Scientist: The target is an iron-sulfur cluster assembly accessory protein from Alphaproteobacteria: MQVESVTLSDSAVRRISRILSKEPEGTSLRVSVEGGGCSGFQYKYDLVREAPADEDLVLASGEAKVLIDSISLQYLEGSQIDFVDDLMGQSFQIRNPNATASCGCGTSFSI

The starting nanobody, numbered sequentially, is: DVQLVESGGGLVQPGGSLRLSCAASESISSKYPSAWYRQGPGEQRELVAVIFRRGSTDYADSVKGRFTISRDNAKNMVYLLMSNLRPEDTAVYYCNRGLNGPWGQGTQVTVSS

A model of the two together, with the target as the first chain:
Amino acid sequence: MQVESVTLSDSAVRRISRILSKEPEGTSLRVSVEGGGCSGFQYKYDLVREAPADEDLVLASGEAKVLIDSISLQYLEGSQIDFVDDLMGQSFQIRNPNATASCGCGTSFSI
Amino acid sequence: DVQLVESGGGLVQPGGSLRLSCAASESISSKYPSAWYRQGPGEQRELVAVIFRRGSTDYADSVKGRFTISRDNAKNMVYLLMSNLRPEDTAVYYCNRGLNGPWGQGTQVTVSS
């Protein structure tokens, strides 16, 4: 059986649900890829209030809703979106099996 | 909803240049990336260039330094400028913003001496 192309950890679901609970109804978290950064590519996160497009991957778990466009998805295939709260601070972390390196800041990766 | 039409292909000698264009039937949201793919005879479709939501770009290694993707949101256009063309660039080129939807007709690029 093939698994979903991107998943949310339990901690990510809880954090996203809390963030979205403070937003107007219909708000989703958009996760996308950009070029650049110290490792070649970057993850970006935006709160958006539009309906998903047909080409978006929609991750819904509980009250968490995450949108990923089809081109960014090619870079994120097989990844888990996690939320980490440790001594370094609080951040979303993307555990990307396709990434060969990540920047110290945790927002950049290379393939 | 959105219809994409590729144009600008043709026959060109090695070392030559072409600019491909991608017209869309509706205004394209800046929140969606655009890409060019190509497919040679008997080959699988491969990603050639992408322009991401915020304007950054990425290229296949085989075309880095020779191809440039750009877009003009006001004109609802995406372009691929191809320079220093080689025979191995011969392919049908497709503009795409969709997941796995039907591919359009594409535009043929043939590089031959």

Colleague: All structures and binding effects here come from prediction, not laboratory measurement.

Scientist: Does the binder attach better after Y32F/S56N/G98N?

Colleague: No, it is predicted to attach far less well, with no reliable placement. In the starting template, binder Y32 rests against target A53, S56 hydrogen-bonds to target E34 and the G35 backbone, and G98 grazes target E55 and S70. Asparagine may not reproduce serine's short-range bonds, but no substitution is isolated.

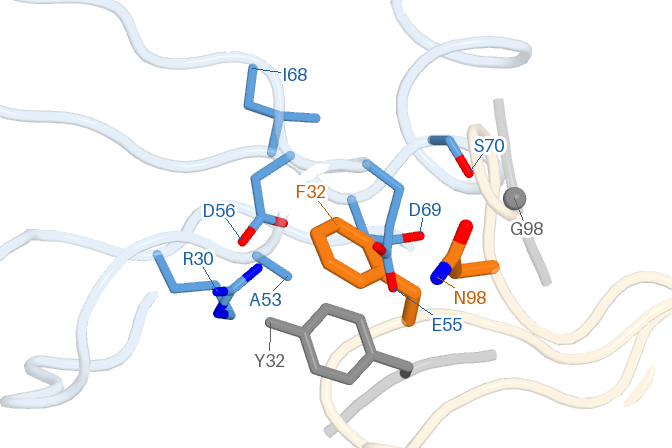
Y32F and G98N overlaid on the earlier pose near target A53, E55 and S70, with old side chains gray, new ones orange and target residues blue. Each close-up shows one of several predicted models, with close polar atoms joined by dashes; a bond that most other predictions lack is treated as absent in the text.

Scientist: How does K31R/F52L bind compared with the template?

Colleague: Much more weakly, the prediction says, and its position is uncertain. Arginine could preserve K31's salt bridge to target E50. I suspect F52 in CDR2, whose ring lies against target V33, E34, G35, F41 and Y75, a surface leucine may cover poorly.

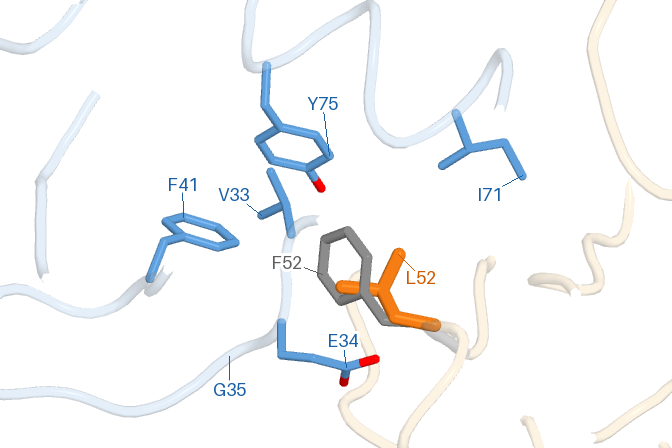
F52L beside target V33, F41 and Y75.

Scientist: Is Y32R/A35R/F52I beneficial?

Colleague: No, it is predicted to be highly detrimental, leaving no dependable pose. The F52 ring is gone again, and a long, charged arginine replaces binder A35 beside hydrophobic target I71. Either could be responsible, as could the change at 32.

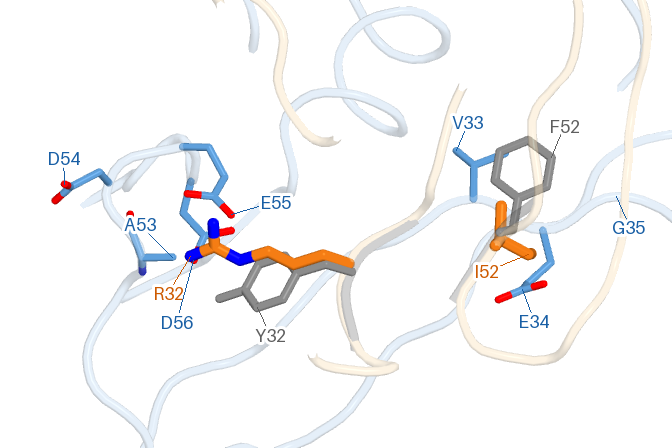
F52I and Y32R overlaid on the earlier pose near target V33, A53 and E55.

Scientist: Does Y32E/P33I undermine what the template does well?

Colleague: Yes, severely in the model, which cannot settle on a complex. Binder P33 in CDR1 normally nestles against target D69 and I71, and isoleucine may reshape that loop. Glutamate at 32 could also be repelled by nearby acidic target residues.

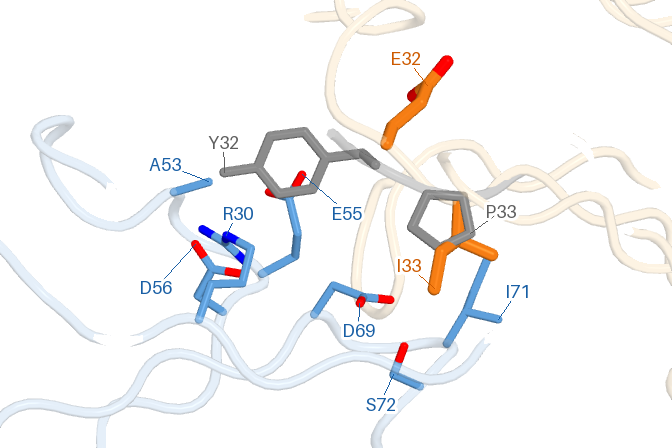
P33I and Y32E overlaid on the earlier pose near target E55, D56, D69 and I71.

Scientist: Does F52M/D58Q do anything to binding?

Colleague: Yes, it sharply weakens predicted binding, with no trustworthy arrangement. Flexible methionine replaces the flat ring, and glutamine replaces an aspartate that touches target F41 and hydrogen-bonds to Y75. Both disturb the same aromatic patch.

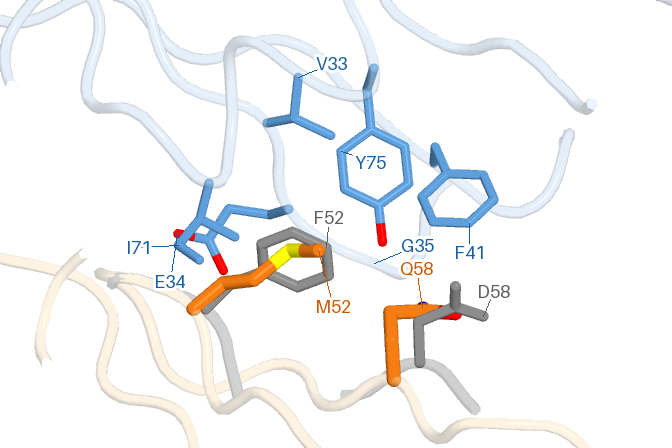
F52M and D58Q near target F41 and Y75.

Scientist: Is G98S/L99E a stronger or weaker binder?

Colleague: Stronger, by prediction, and it becomes the template. In CDR3, L99 only brushes target E55, whereas E99 settles against target Q74, plausibly a better match for a polar side chain. S98, like the glycine, makes only light contact with target E55 and S70 here.

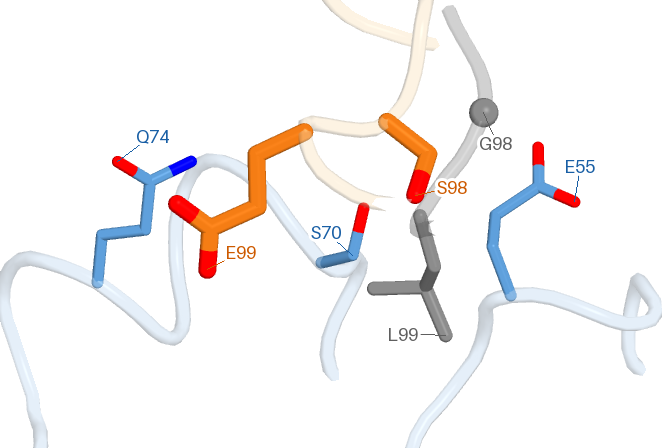
L99E and G98S near target E55, S70 and Q74, with the old binder overlaid on the new pose.

Scientist: Does K31R/Y32R/G55S improve attachment?

Colleague: Yes, predicted attachment improves, and all three are carried forward. In the current template, Y32 hydrogen-bonds to target R30 and D56. R32 trades those bonds for a salt bridge with target E55, which may outweigh its closeness to the positive R30. R31 keeps the bridge to target E50, and position 55 of the binder still just skims target E34.

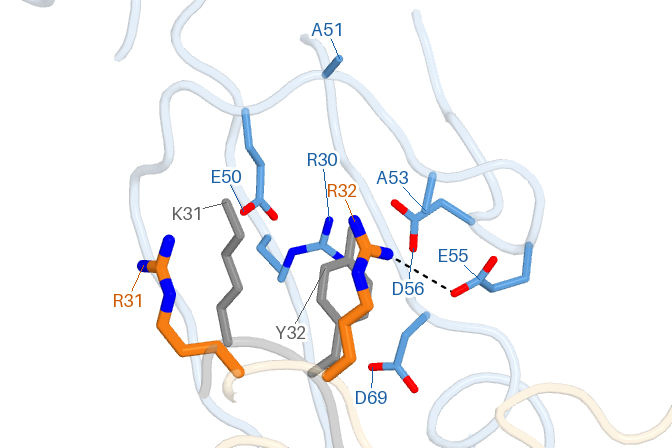
Y32R and K31R near target R30, E50, E55 and D56.

Scientist: How does P33G/S55D compare with the template?

Colleague: It is expected to bind more weakly. Glycine gives up most of proline's packing against target D69 and I71, while D55 remains peripheral. Despite some new contacts elsewhere, binder R53 loses its backbone hydrogen bond to target E34, and S98 loses one it now makes to target S70. A looser CDR1 may shift the fit.

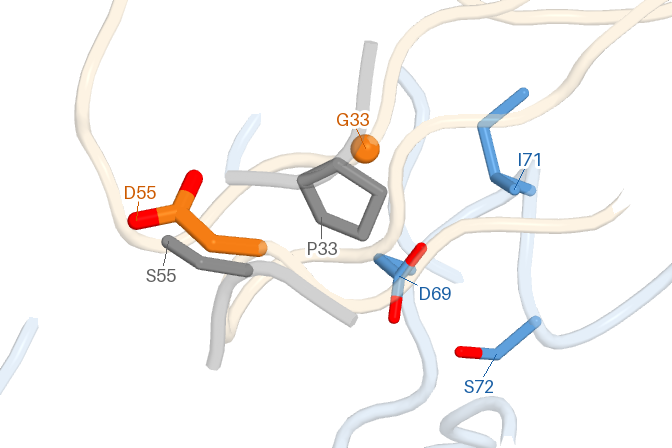
P33G and S55D, with target D69, I71 and S72.

Scientist: Does S55D/D58N/N96I help engage the target?

Colleague: Yes, it is predicted to help, and this is the new template. N58 keeps the contact with target F41, I96 brings a hydrophobic group just within reach of target I71, and binder R32 gains packing against E55. These small changes don't clearly explain the gain. D55 is still marginal, and its presence here points toward P33G as the previous variant's problem.

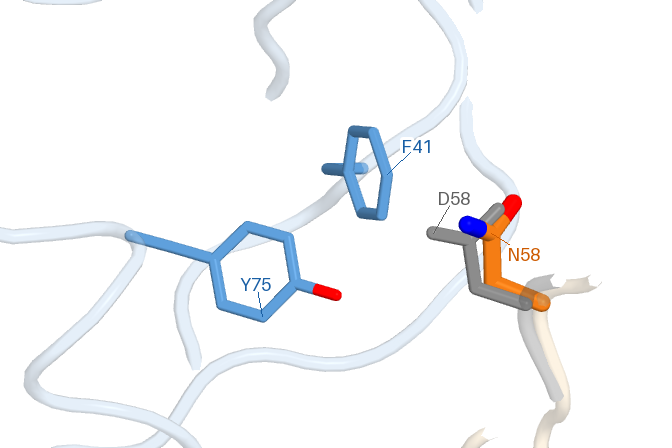
D58N beside target F41 and Y75.

Scientist: Does S56Y/N58F/S98Q compromise the template?

Colleague: Yes, predicted binding falls steeply and the placement becomes unreliable. Three small polar residues all grow. Crowding could break S56's hydrogen bonds to target E34 and G35, or S98's to S70, and phenylalanine may not fit beside target F41.

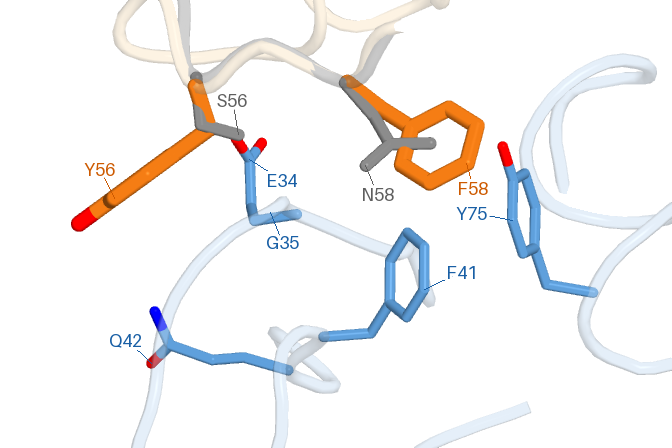
S56Y and N58F overlaid on the earlier pose near target E34, G35 and F41.

Scientist: Does S29D/R54K affect binding?

Colleague: Yes, the model weakens it greatly and finds no convincing pose. Binder S29 has no consistent target contact, but R54 lies along target E34 and K44 and forms a salt bridge with D46. Lysine keeps the charge, so arginine's shape may matter, although S29D could also disturb CDR1.

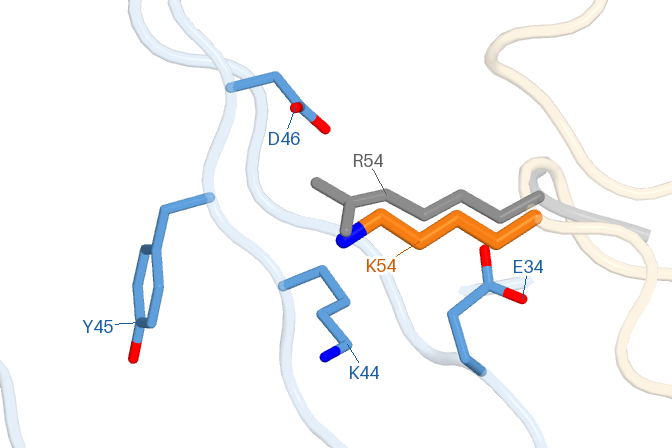
R54K overlaid on the earlier pose near target E34, K44 and D46.

Scientist: Is S56K/S98G stronger or weaker?

Colleague: Far weaker in the prediction, with no clear docking position. Both hydrogen-bonding serines disappear. Glycine has no hydroxyl for target S70, and lysine may be too long to bond with target E34 and G35, despite the favorable charge.

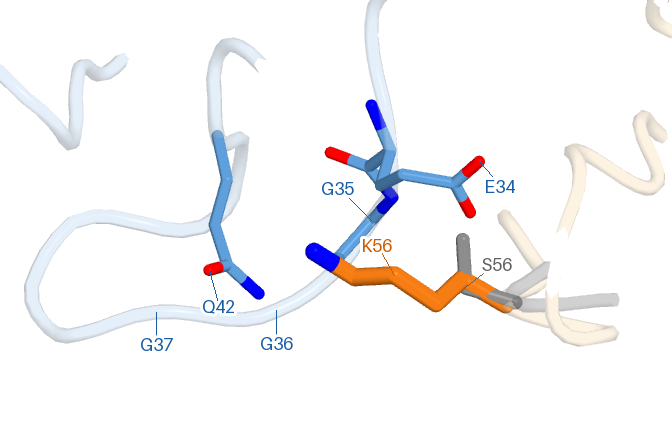
S56K overlaid on the earlier pose near target E34 and G35.

Scientist: Does the binder attach better with F52G/D55V?

Colleague: No, computed attachment is far poorer, and the pose is unresolved. Binder D55 has little contact to lose, whereas glycine at 52 would leave the surface around target V33, F41 and Y75 uncovered, the likelier cause.

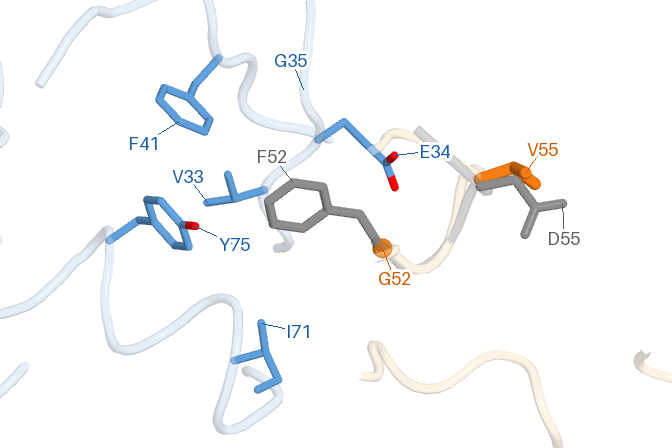
F52G and D55V overlaid on the earlier pose near target V33, E34, F41 and Y75.

Scientist: How does P33E/E99T bind relative to the template?

Colleague: Much more weakly, as modelled. E33 still touches target D69 and I71, but puts a negative charge beside D69. Binder R32 and R53 lose their salt bridges to target D56 and D46, respectively. T99 keeps the Q74 contact and adds a backbone hydrogen bond to target S70, so repulsion at 33 seems the better explanation.

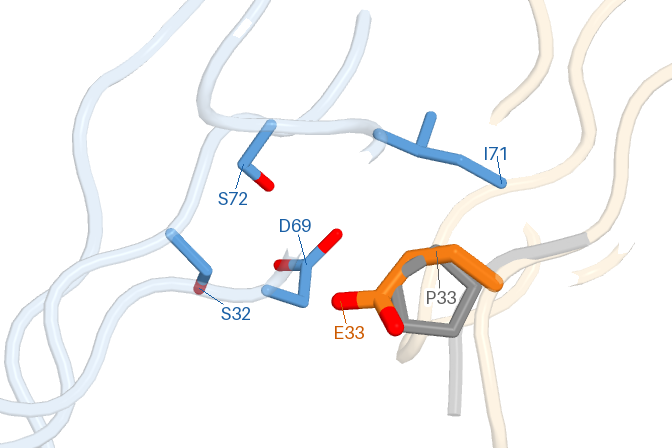
P33E beside target D69 and I71.

Scientist: Is F52I/R54G/E99K beneficial?

Colleague: No, the predicted harm is large, with no credible complex. It removes both the ring against target F41 and Y75 and the arginine that pairs with D46, and reverses the charge beside target Q74. Their shares can't be separated.

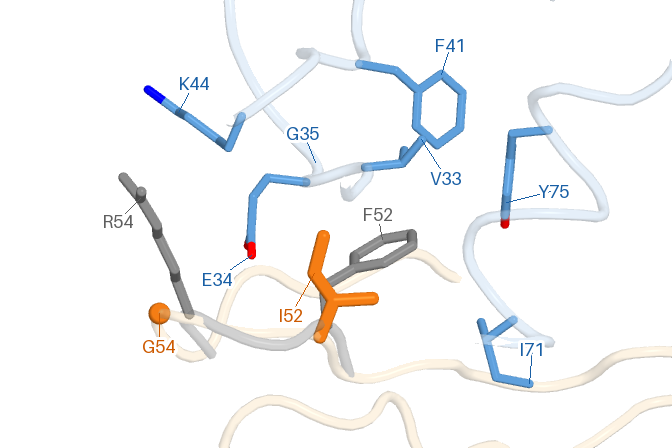
F52I and R54G overlaid on the earlier pose near target F41, K44 and Y75.

Scientist: Does F52L/D55E/I96L undermine the template?

Colleague: Yes, heavily, according to a prediction that leaves its placement in doubt. The substitutions at 55 and 96 are conservative and sit at the margins, near target E34 and I71. That again suggests leucine cannot replace the ring at 52.

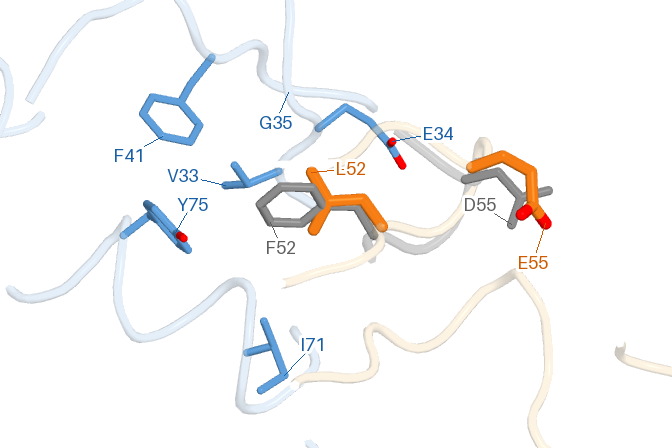
F52L and D55E overlaid on the earlier pose near target E34, F41 and Y75.

Scientist: Does R32N/S56H change binding?

Colleague: Yes, it weakens predicted binding. N32 makes hydrogen bonds to target E55 and D56 where arginine made salt bridges, and binder R53 switches its bridge from target D46 to E50. H56 still bonds to target E34 but only rests against G35, so a larger residue can fit here. Weaker charge pairing or the missing G35 bond could explain the decline.

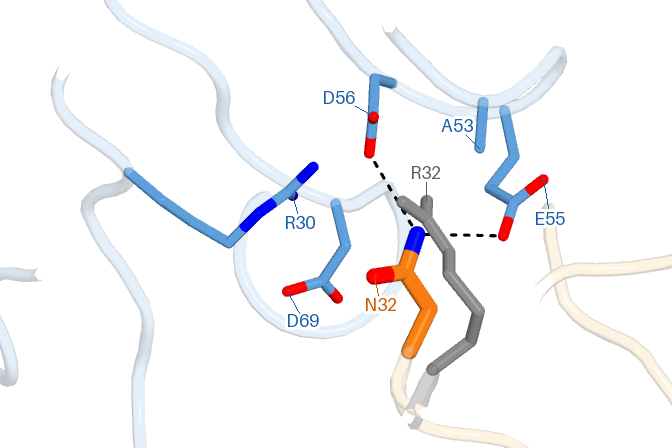
R32N near target R30, E55, D56 and D69.

Scientist: Which design is best overall?

Colleague: The template carrying K31R/Y32R/G55D/D58N/N96I/G98S/L99E. It is predicted to bind far better than the start, with moderate confidence in the interface.

Its sequence is: DVQLVESGGGLVQPGGSLRLSCAASESISSRRPSAWYRQGPGEQRELVAVIFRRDSTNYADSVKGRFTISRDNAKNMVYLLMSNLRPEDTAVYYCIRSENGPWGQGTQVTVSS

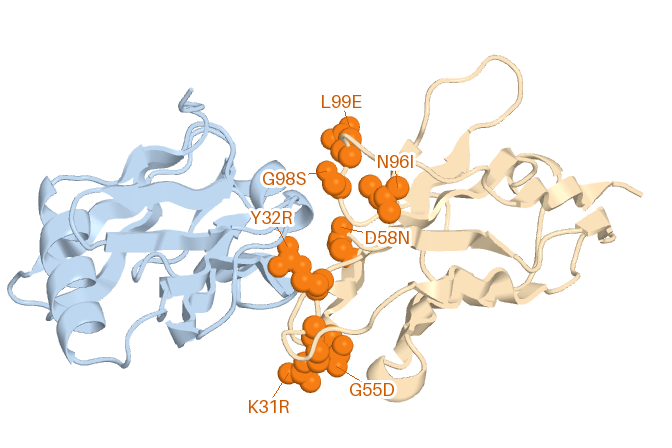
The final complex, with the target pale blue, the binder pale orange and side chains that differ from the start as orange spheres.

Scientist: What does this target want from a binder?

Colleague: The predictions favor an aromatic ring at binder position 52, covering target V33 through G35, F41 and Y75. They favor arginines at 53 and 54 for target D46, and at 32 for E55 and D56. Proline at 33 suits target D69 and I71, while serines at 56 and 98 supply hydrogen bonds to E34, G35 and S70. Binder Y37 and E99 meet target Q74, and N58 meets F41.

They disfavor losing the ring at 52, acidic residues at 32 or 33, and replacing P33, R54 or S56. Since every variant combines substitutions, these preferences remain inferences.